# Side-chain replacements in a minibinder against imidazoleglycerol-phosphate dehydratase

The target was imidazoleglycerol-phosphate dehydratase from leotiomyceta.

Target sequence: MGSPLPVRSAALARDTNETKIQLAINLDGGEFPADTDARLLKATAGHASQSSKSQIISVNTGIGFLDHMLHALAKHAGWSFAINCEGDLHKVDG

Starting binder: EPPSEEEEEELAEMSRRALDIFDLMAQLIVRLAPSPEEIDRYYALFSRRFPPLRRELRRIFRRRRQ

The two are predicted to dock like this:
Amino acid sequence: MGSPLPVRSAALARDTNETKIQLAINLDGGEFPADTDARLLKATAGHASQSSKSQIISVNTGIGFLDHMLHALAKHAGWSFAINCEGDLHKVDG
Amino acid sequence: EPPSEEEEEELAEMSRRALDIFDLMAQLIVRLAPSPEEIDRYYALFSRRFPPLRRELRRIFRRRRQ
């Protein structure tokens, strides 16, 4: 009878020359999908937080203000949410 | 004190990264078919956390419905 794992989860990786962004979400909390980028899983290890809904939240955007706001957003939305951004915050031409 | 040229470019890059992230998040959220009530709630939560970007967030969520 049981279905496989969460149906409302998805992951995405977007790589550009300037930045690399990996994210995953589960609208119902719980685990991320099996196709979650390995870079994101590594970045999430040891940094994730839990809530009473078994949410896994790990926000590493490279921008402290954004990290704080996205963490609060995910917590109150009831999501599991992970994001990792790689790339320097530097001038566009540098 | 006004920001230097280096600070202005860093702020612009941070804003671009934030908007890219919001667009990708909305792309995934909409794909997962939340209920209309959930969409309204998520939009309200986004708007409360990022008040200066409320208009952009509304446009981003509307774009996902096309």
């Amino acid at each position: 009878m049981g279905s496989p794992l969460p149906v409302r989860s998805a992951a995405l990786a977007r790589d550009t020359n300037e930045t690399k962004i990996q994210l995953a979400i589960n609208l119902d909390g719980g685990e991320f999908p099996a196709d979650t980028d390995a870079r994101l899983l590594k970045a999430t290890a040891g940094h994730a937080s839990q809530s009473s809904k078994s949410q896994i939240i790990s926000v590493n955007t490279g921008i402290g203000f954004l990290d704080h706001m996205l963490h609060a957003l995910a917590k109150h939305a009831g999501w599991s949410f992970a994001i990792n951004c790689e790339g320097d915050l530097h001038k566009v031409d540098g | 004190e006004p920001p230097s040229e280096e600070e202005e470019e860093e702020l612009a890059e941070m804003s671009r990264r934030a908007l890219d992230i919001f667009d990708l998040m909305a792309q995934l959220i909409v794909r997962l078919a939340p209920s209309p009530e959930e969409i309204d709630r998520y939009y309200a939560l986004f708007s409360r956390r990022f008040p200066p970007l409320r208009r952009e967030l509304r446009r981003i969520f509307r774009r996902r419905r096309q």

All structures and effects on binding here were computed from a model of the interface, not measured.

## Candidate 1: p.Arg49Ile

Arg49, in the binder's second helix, lay against target Met69, Ala72 and Leu73 and hydrogen-bonded to His76. Isoleucine was predicted to be helpful. It gave up the hydrogen bond but kept the nonpolar neighbours, which probably suited a hydrocarbon better than a charged side chain. This design became the baseline, and only a helpful replacement could displace it.

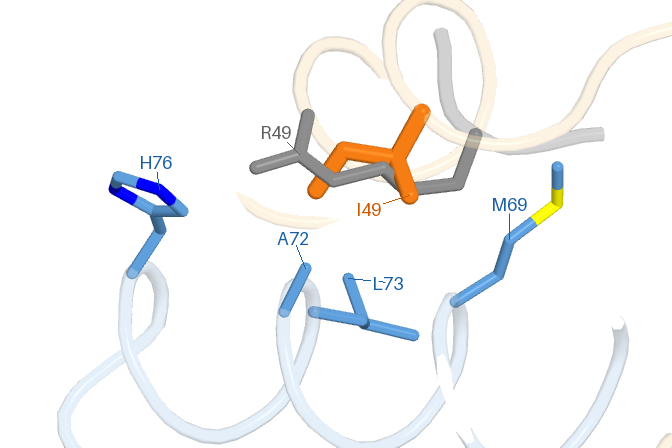
Binder p.Arg49Ile, with the old side chain gray, the new one orange, and target Met69, Ala72, Leu73 and His76 blue. Here and below, any dashes link polar atoms that lie close in one sampled model; only those that persist from model to model count as bonds in the text.

## Candidate 2: p.Tyr42Gln

Glutamine replaced Tyr42, a second-helix residue resting on target Ala77 and Trp79. The predicted effect was very harmful. Gln42 reached only Trp79, and binder Arg41 lost its hydrogen bond to the target's Ala77 backbone. A slimmer, polar side chain probably could not replace the ring's broad surface.

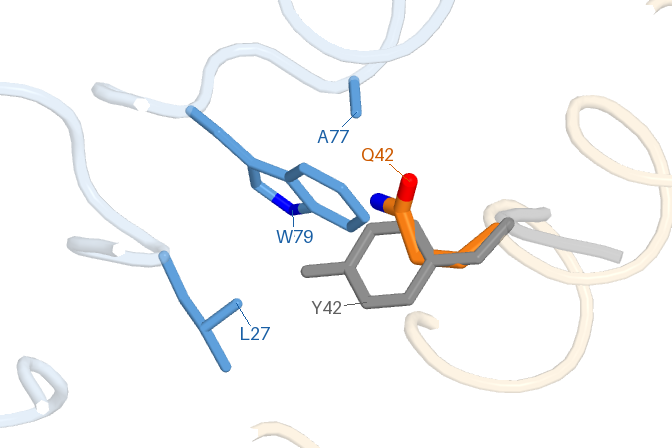
Binder p.Tyr42Gln beside target Leu27, Ala77 and Trp79.

## Candidate 3: p.Met14Trp

In the binder's first helix, Met14 touched target Ile63 and Leu89. Tryptophan there was predicted to be harmful. It kept Ile63 but traded Leu89 for target Phe65, which lost contact with binder Leu53 and Glu56. The bulky ring may have disturbed neighbouring packing.

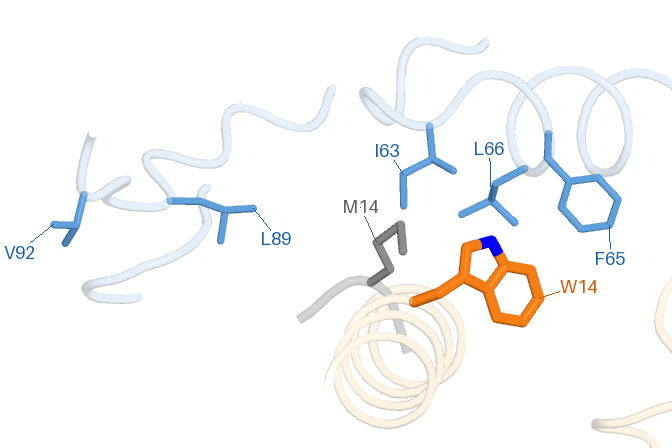
Binder p.Met14Trp among target Ile63, Phe65, Leu66 and Leu89.

## Candidate 4: p.Glu10Asp

Binder Glu10 reached from the first helix to target His90. Shortening it to aspartate came out as harmful in the prediction. Asp10 only grazed target Lys91, and binder Arg17 left target Leu89. With charge unchanged, shorter reach or aspartate's weaker preference for helices could be responsible.

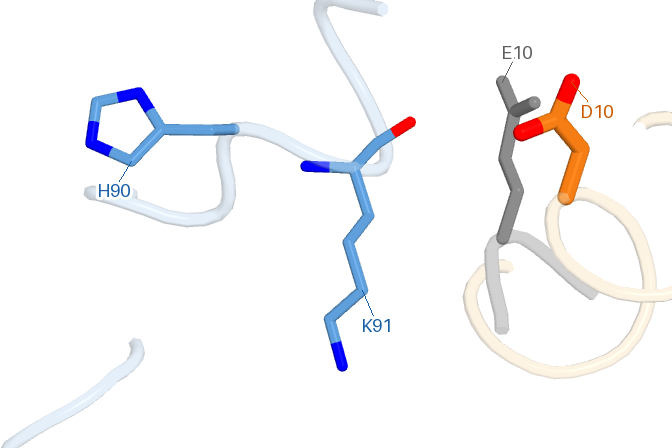
Binder p.Glu10Asp near target His90 and Lys91.

## Candidate 5: p.Leu28Phe

The first helix's Leu28 sat on target strand residues Ala10, Ala11, Leu12, Leu23 and Ile25. Phenylalanine was predicted to be strongly harmful. It kept those partners, but binder Leu24 lost target Leu23 and binder Ile29 lost target Ile25, suggesting that the ring crowded a snug site.

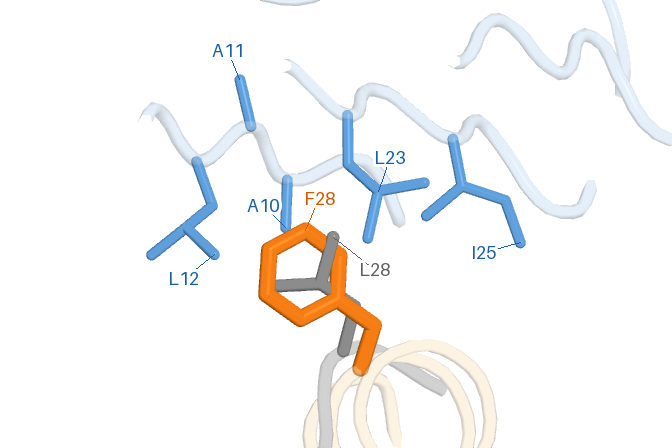
Binder p.Leu28Phe against target Ala10, Ala11, Leu12, Leu23 and Ile25.

## Candidate 6: p.Tyr42Lys

Binder Tyr42, still against target Ala77 and Trp79, became lysine. The model judged this very harmful. Lys42 found no stable partner, and binder Arg41 and Leu45 both lost their hold on Ala77. As with glutamine, the missing aromatic surface was the likely cause.

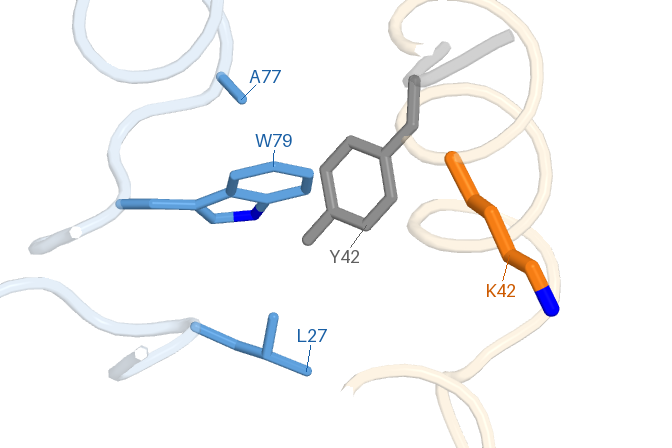
Binder p.Tyr42Lys with target Leu27, Ala77 and Trp79.

## Candidate 7: p.Arg64Lys

Arg64, in the binder's third helix, only brushed target Lys91. Lysine was predicted to be harmless but offered no gain, so the baseline stood. Lys64 made no lasting contact, as might be expected at a peripheral position.

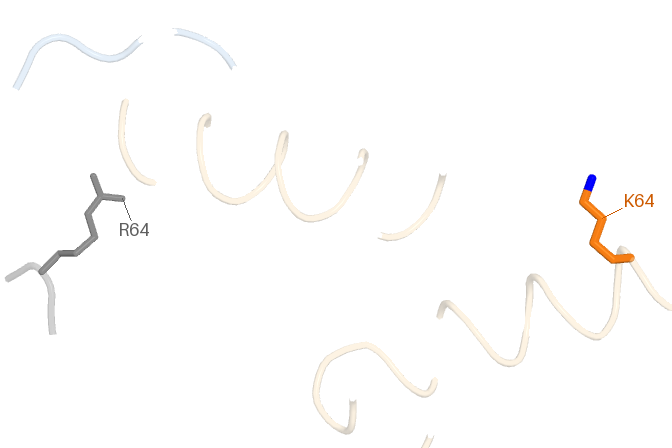
Binder p.Arg64Lys, with the old binder overlaid on the new pose and no target residue close enough to draw.

## Candidate 8: p.Asp20Trp

Tryptophan replaced Asp20, which formed a salt bridge from the first helix to target Arg14. A harmful effect was predicted. Trp20 spread over target Arg14, Thr16, Thr19 and Ile21, but wider coverage of this fairly polar patch apparently did not repay the lost charge pairing.

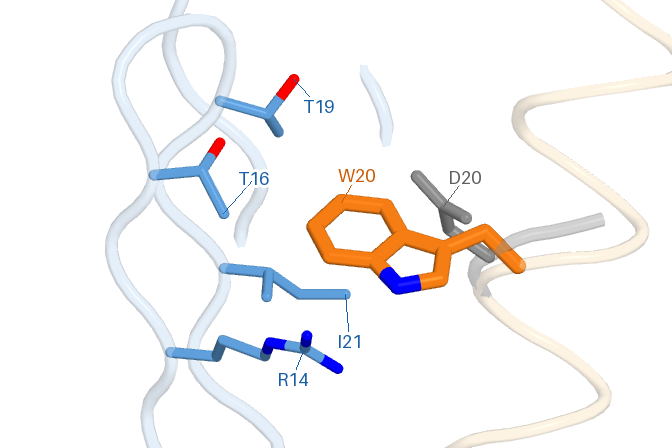
Binder p.Asp20Trp beside target Arg14, Thr16, Thr19 and Ile21.

## Candidate 9: p.Arg31Met

Binder Arg31, late in the first helix, made glancing contact with target Ala10 and Ala11. Methionine was predicted to be harmful. It skimmed Ala10, while binder Glu56, Leu57 and Ile60 all left target Phe65. The local contacts did not explain this result.

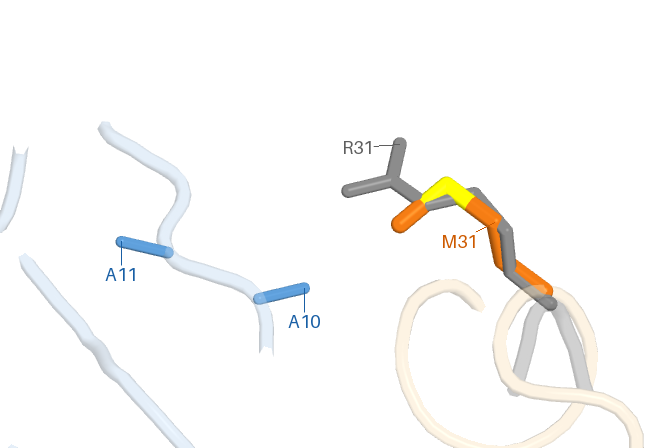
Binder p.Arg31Met near target Ala10 and Ala11.

## Candidate 10: p.Met14Gly

Glycine removed the side chain with which binder Met14 touched target Ile63 and Leu89. This was predicted to be severely harmful. Gly14 scarcely reached target Ile63 and Leu66, and binder Phe22 lost Leu66. Lost packing and a floppier helix were both plausible causes. Together with the tryptophan result, this suggested a site for a medium-sized side chain.

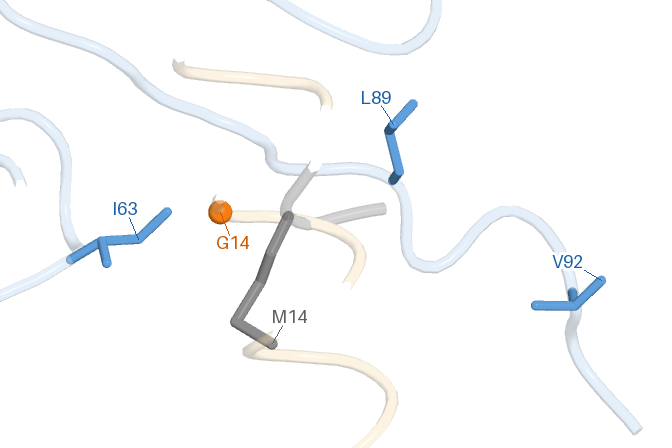
Binder p.Met14Gly with target Ile63, Leu89 and Val92.

## Candidate 11: p.Met25Ile

From the binder's first helix, Met25 extended to target Leu70, Trp79 and Phe81. The prediction marked isoleucine as harmful. Only the Phe81 contact survived, so the shorter, branched side chain was probably unable to span the pocket despite being hydrophobic.

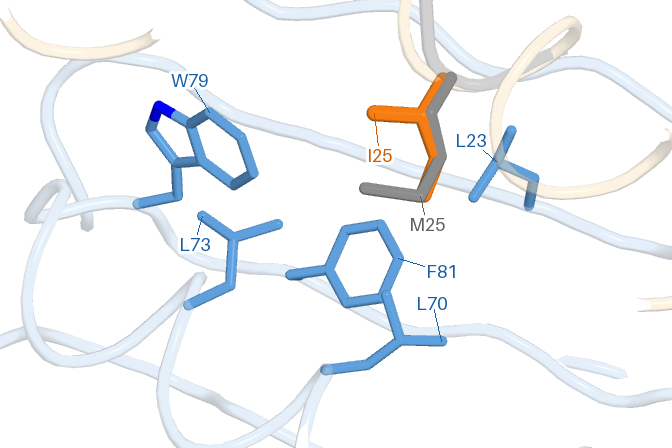
Binder p.Met25Ile among target Leu70, Trp79 and Phe81.

## Candidate 12: p.Leu53Ile

Leu53, in a binder loop, leaned on target Phe65. Its isomer isoleucine was predicted to be harmless, with no clear change, and was not kept. Ile53 met the same ring, suggesting that either branching pattern would serve.

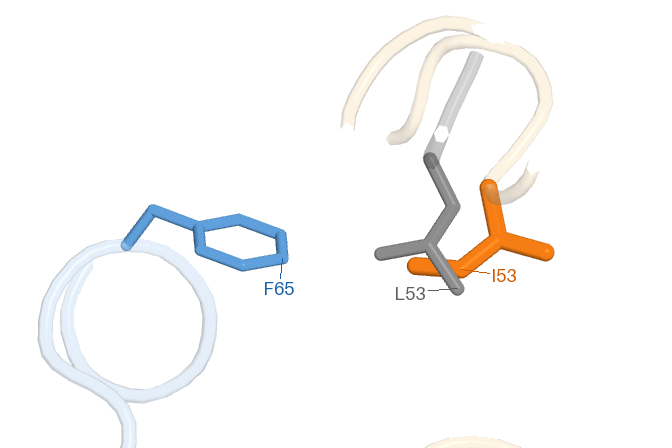
Binder p.Leu53Ile next to target Phe65.

## Candidate 13: p.Leu24Lys

Lysine replaced the first helix's Leu24, which touched target Leu12, Arg14, Ile21 and Leu23. The computed effect was harmless, leaving the baseline in place. Lys24 lost Leu23 and brought a positive charge near Arg14, but its long hydrocarbon stem may have preserved enough packing to compensate.

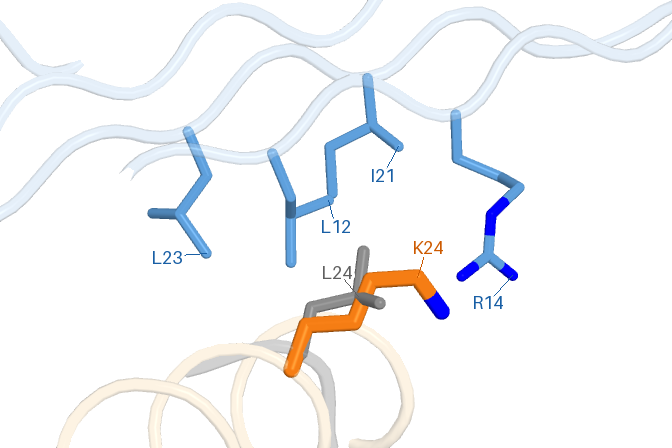
Binder p.Leu24Lys against target Leu12, Arg14, Ile21 and Leu23.

## Candidate 14: p.Leu32Ala

Near the end of the first helix, binder Leu32 covered target Arg8, Ser9, Ala10 and Leu27. Trimming it to alanine was predicted to be harmful. Ala32 lost Ala10 and gained a backbone-to-backbone hydrogen bond with Arg8, while binder Arg17 lost its bond to the target's Thr61 backbone. The helix may have shifted to fill the gap.

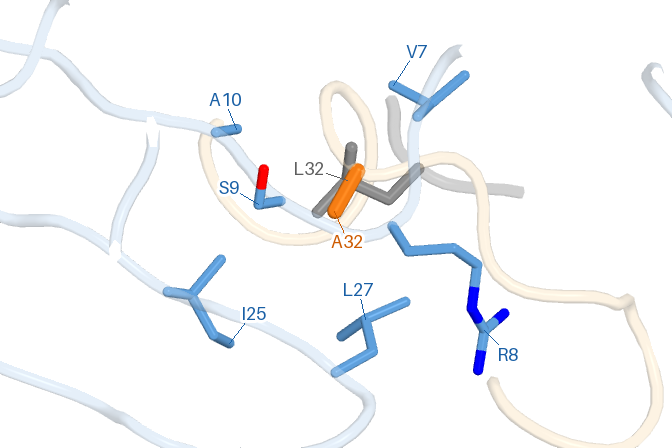
Binder p.Leu32Ala beside target Arg8, Ser9, Ala10 and Leu27.

## Candidate 15: p.Leu28Lys

Binder Leu28, seated on target Ala10, Ala11, Leu12, Leu23 and Ile25, became lysine. The model called this harmful, though less so than phenylalanine. Lys28 retained only Ala10 and Leu12. Its charge probably suited the nonpolar patch poorly, while its flexibility may have avoided the crowding of a rigid ring.

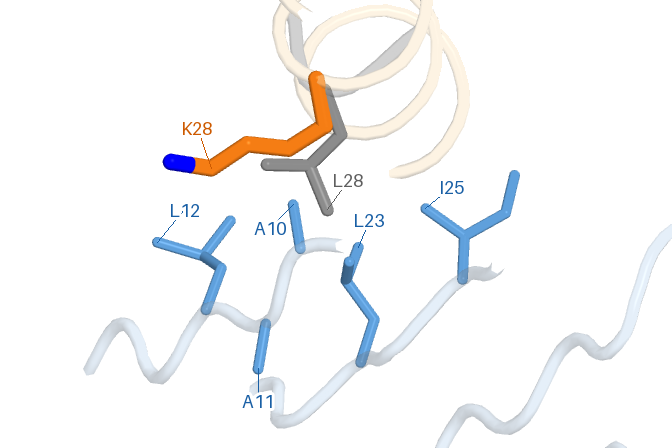
Binder p.Leu28Lys with target Ala10, Ala11, Leu12, Leu23 and Ile25.

## Candidate 16: p.Pro34Ser

Pro34, in the loop after the binder's first helix, rested on target Leu27. Serine was predicted to be helpful and joined the baseline. Ser34 hydrogen-bonded to target Arg8, and binder Tyr42 picked up Leu27. Binder Ala18 and Leu45 also gained target Leu66 and Leu73, respectively. The new bond and a more pliable loop may have let both helices settle.

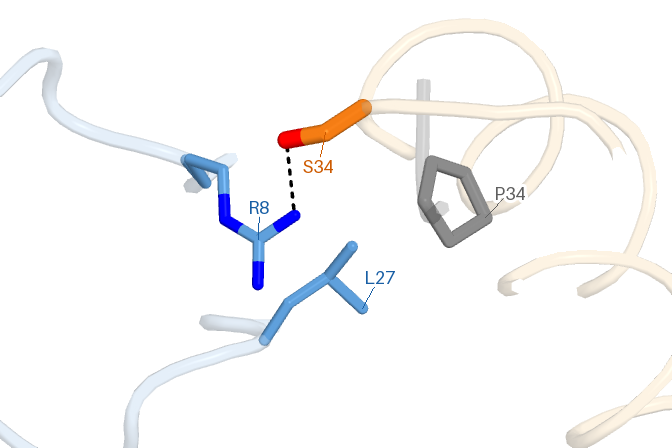
Binder p.Pro34Ser near target Arg8 and Leu27.

## Candidate 17: p.Glu5Arg

Glu5, early in the binder's first helix, had no consistent target partner. Reversing its charge with arginine was predicted to be harmless and was not carried forward. Arg5 also lacked a partner, which probably explained the indifference.

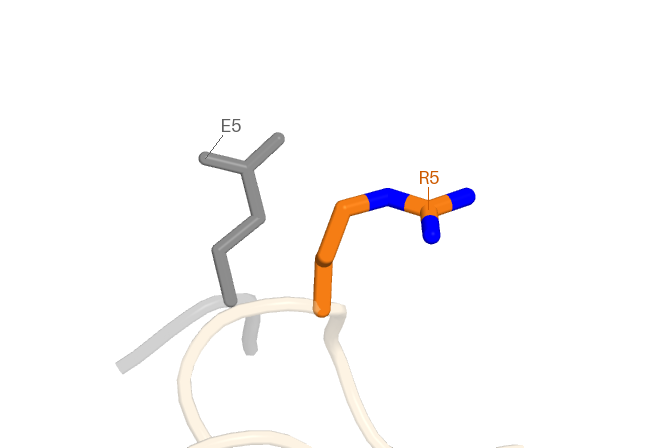
Binder p.Glu5Arg, with the old binder superimposed on the new pose and no target residue near enough to show.

## Candidate 18: p.Leu45Glu

In the second helix, binder Leu45 lay along target Leu73, His76 and Ala77. Glutamate was predicted to be harmful. It made only faint contact with Leu73 and His76, probably because a carboxylate favors water over this largely nonpolar helix face.

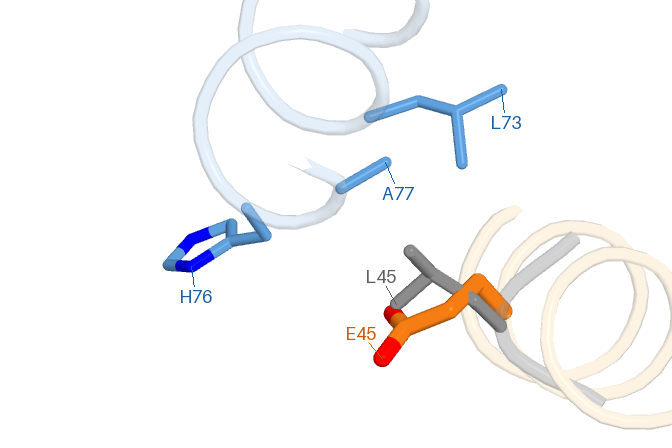
Binder p.Leu45Glu beside target Leu73, His76 and Ala77.

## The design with p.Pro34Ser and p.Arg49Ile

Candidate 16, carrying both replacements, was the best overall. It was predicted to be far better than the start, and its interface was modelled with confidence.

Final binder: EPPSEEEEEELAEMSRRALDIFDLMAQLIVRLASSPEEIDRYYALFSRIFPPLRRELRRIFRRRRQ

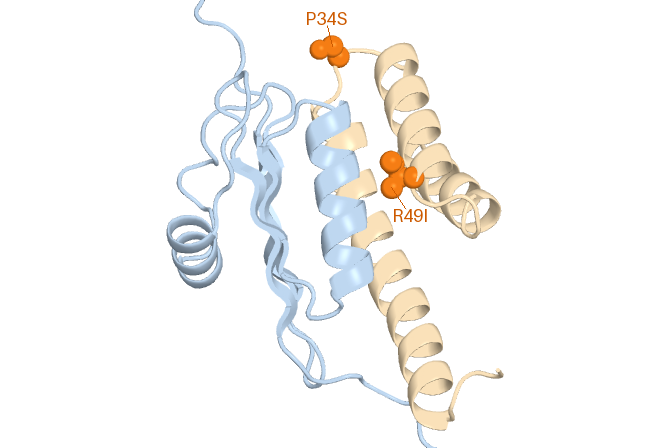
The final complex, with the target pale blue, the binder pale orange, and the side chains from p.Pro34Ser and p.Arg49Ile as orange spheres.

## What the predictions favored

The predictions favored closely fitted hydrophobic side chains on the binder's first helix: medium-sized Met14 on target Ile63, long Met25 reaching target Leu70, Trp79 and Phe81, and Leu28 and Leu32 on the target's strands and adjoining loops. On the second helix, they favored aromatic Tyr42 against target Trp79, with nonpolar Leu45 and Ile49 around target Leu73.

Polar contacts bordered this core. Binder Asp20 paired with target Arg14, and a small hydrogen-bonding Ser34 met target Arg8. Binder Glu38 also paired with Arg8, and binder Arg17 bonded to the target's Thr61 backbone, though neither was varied. Binder Glu10 and Arg31 were better left unchanged, whereas positions 5, 24, 53 and 64 tolerated the replacements tried.

The changes to avoid in the binder were removing the ring at 42, shortening 14, 25 or 32, putting large rings at 14, 20 or 28, and introducing charge at 28 or 45.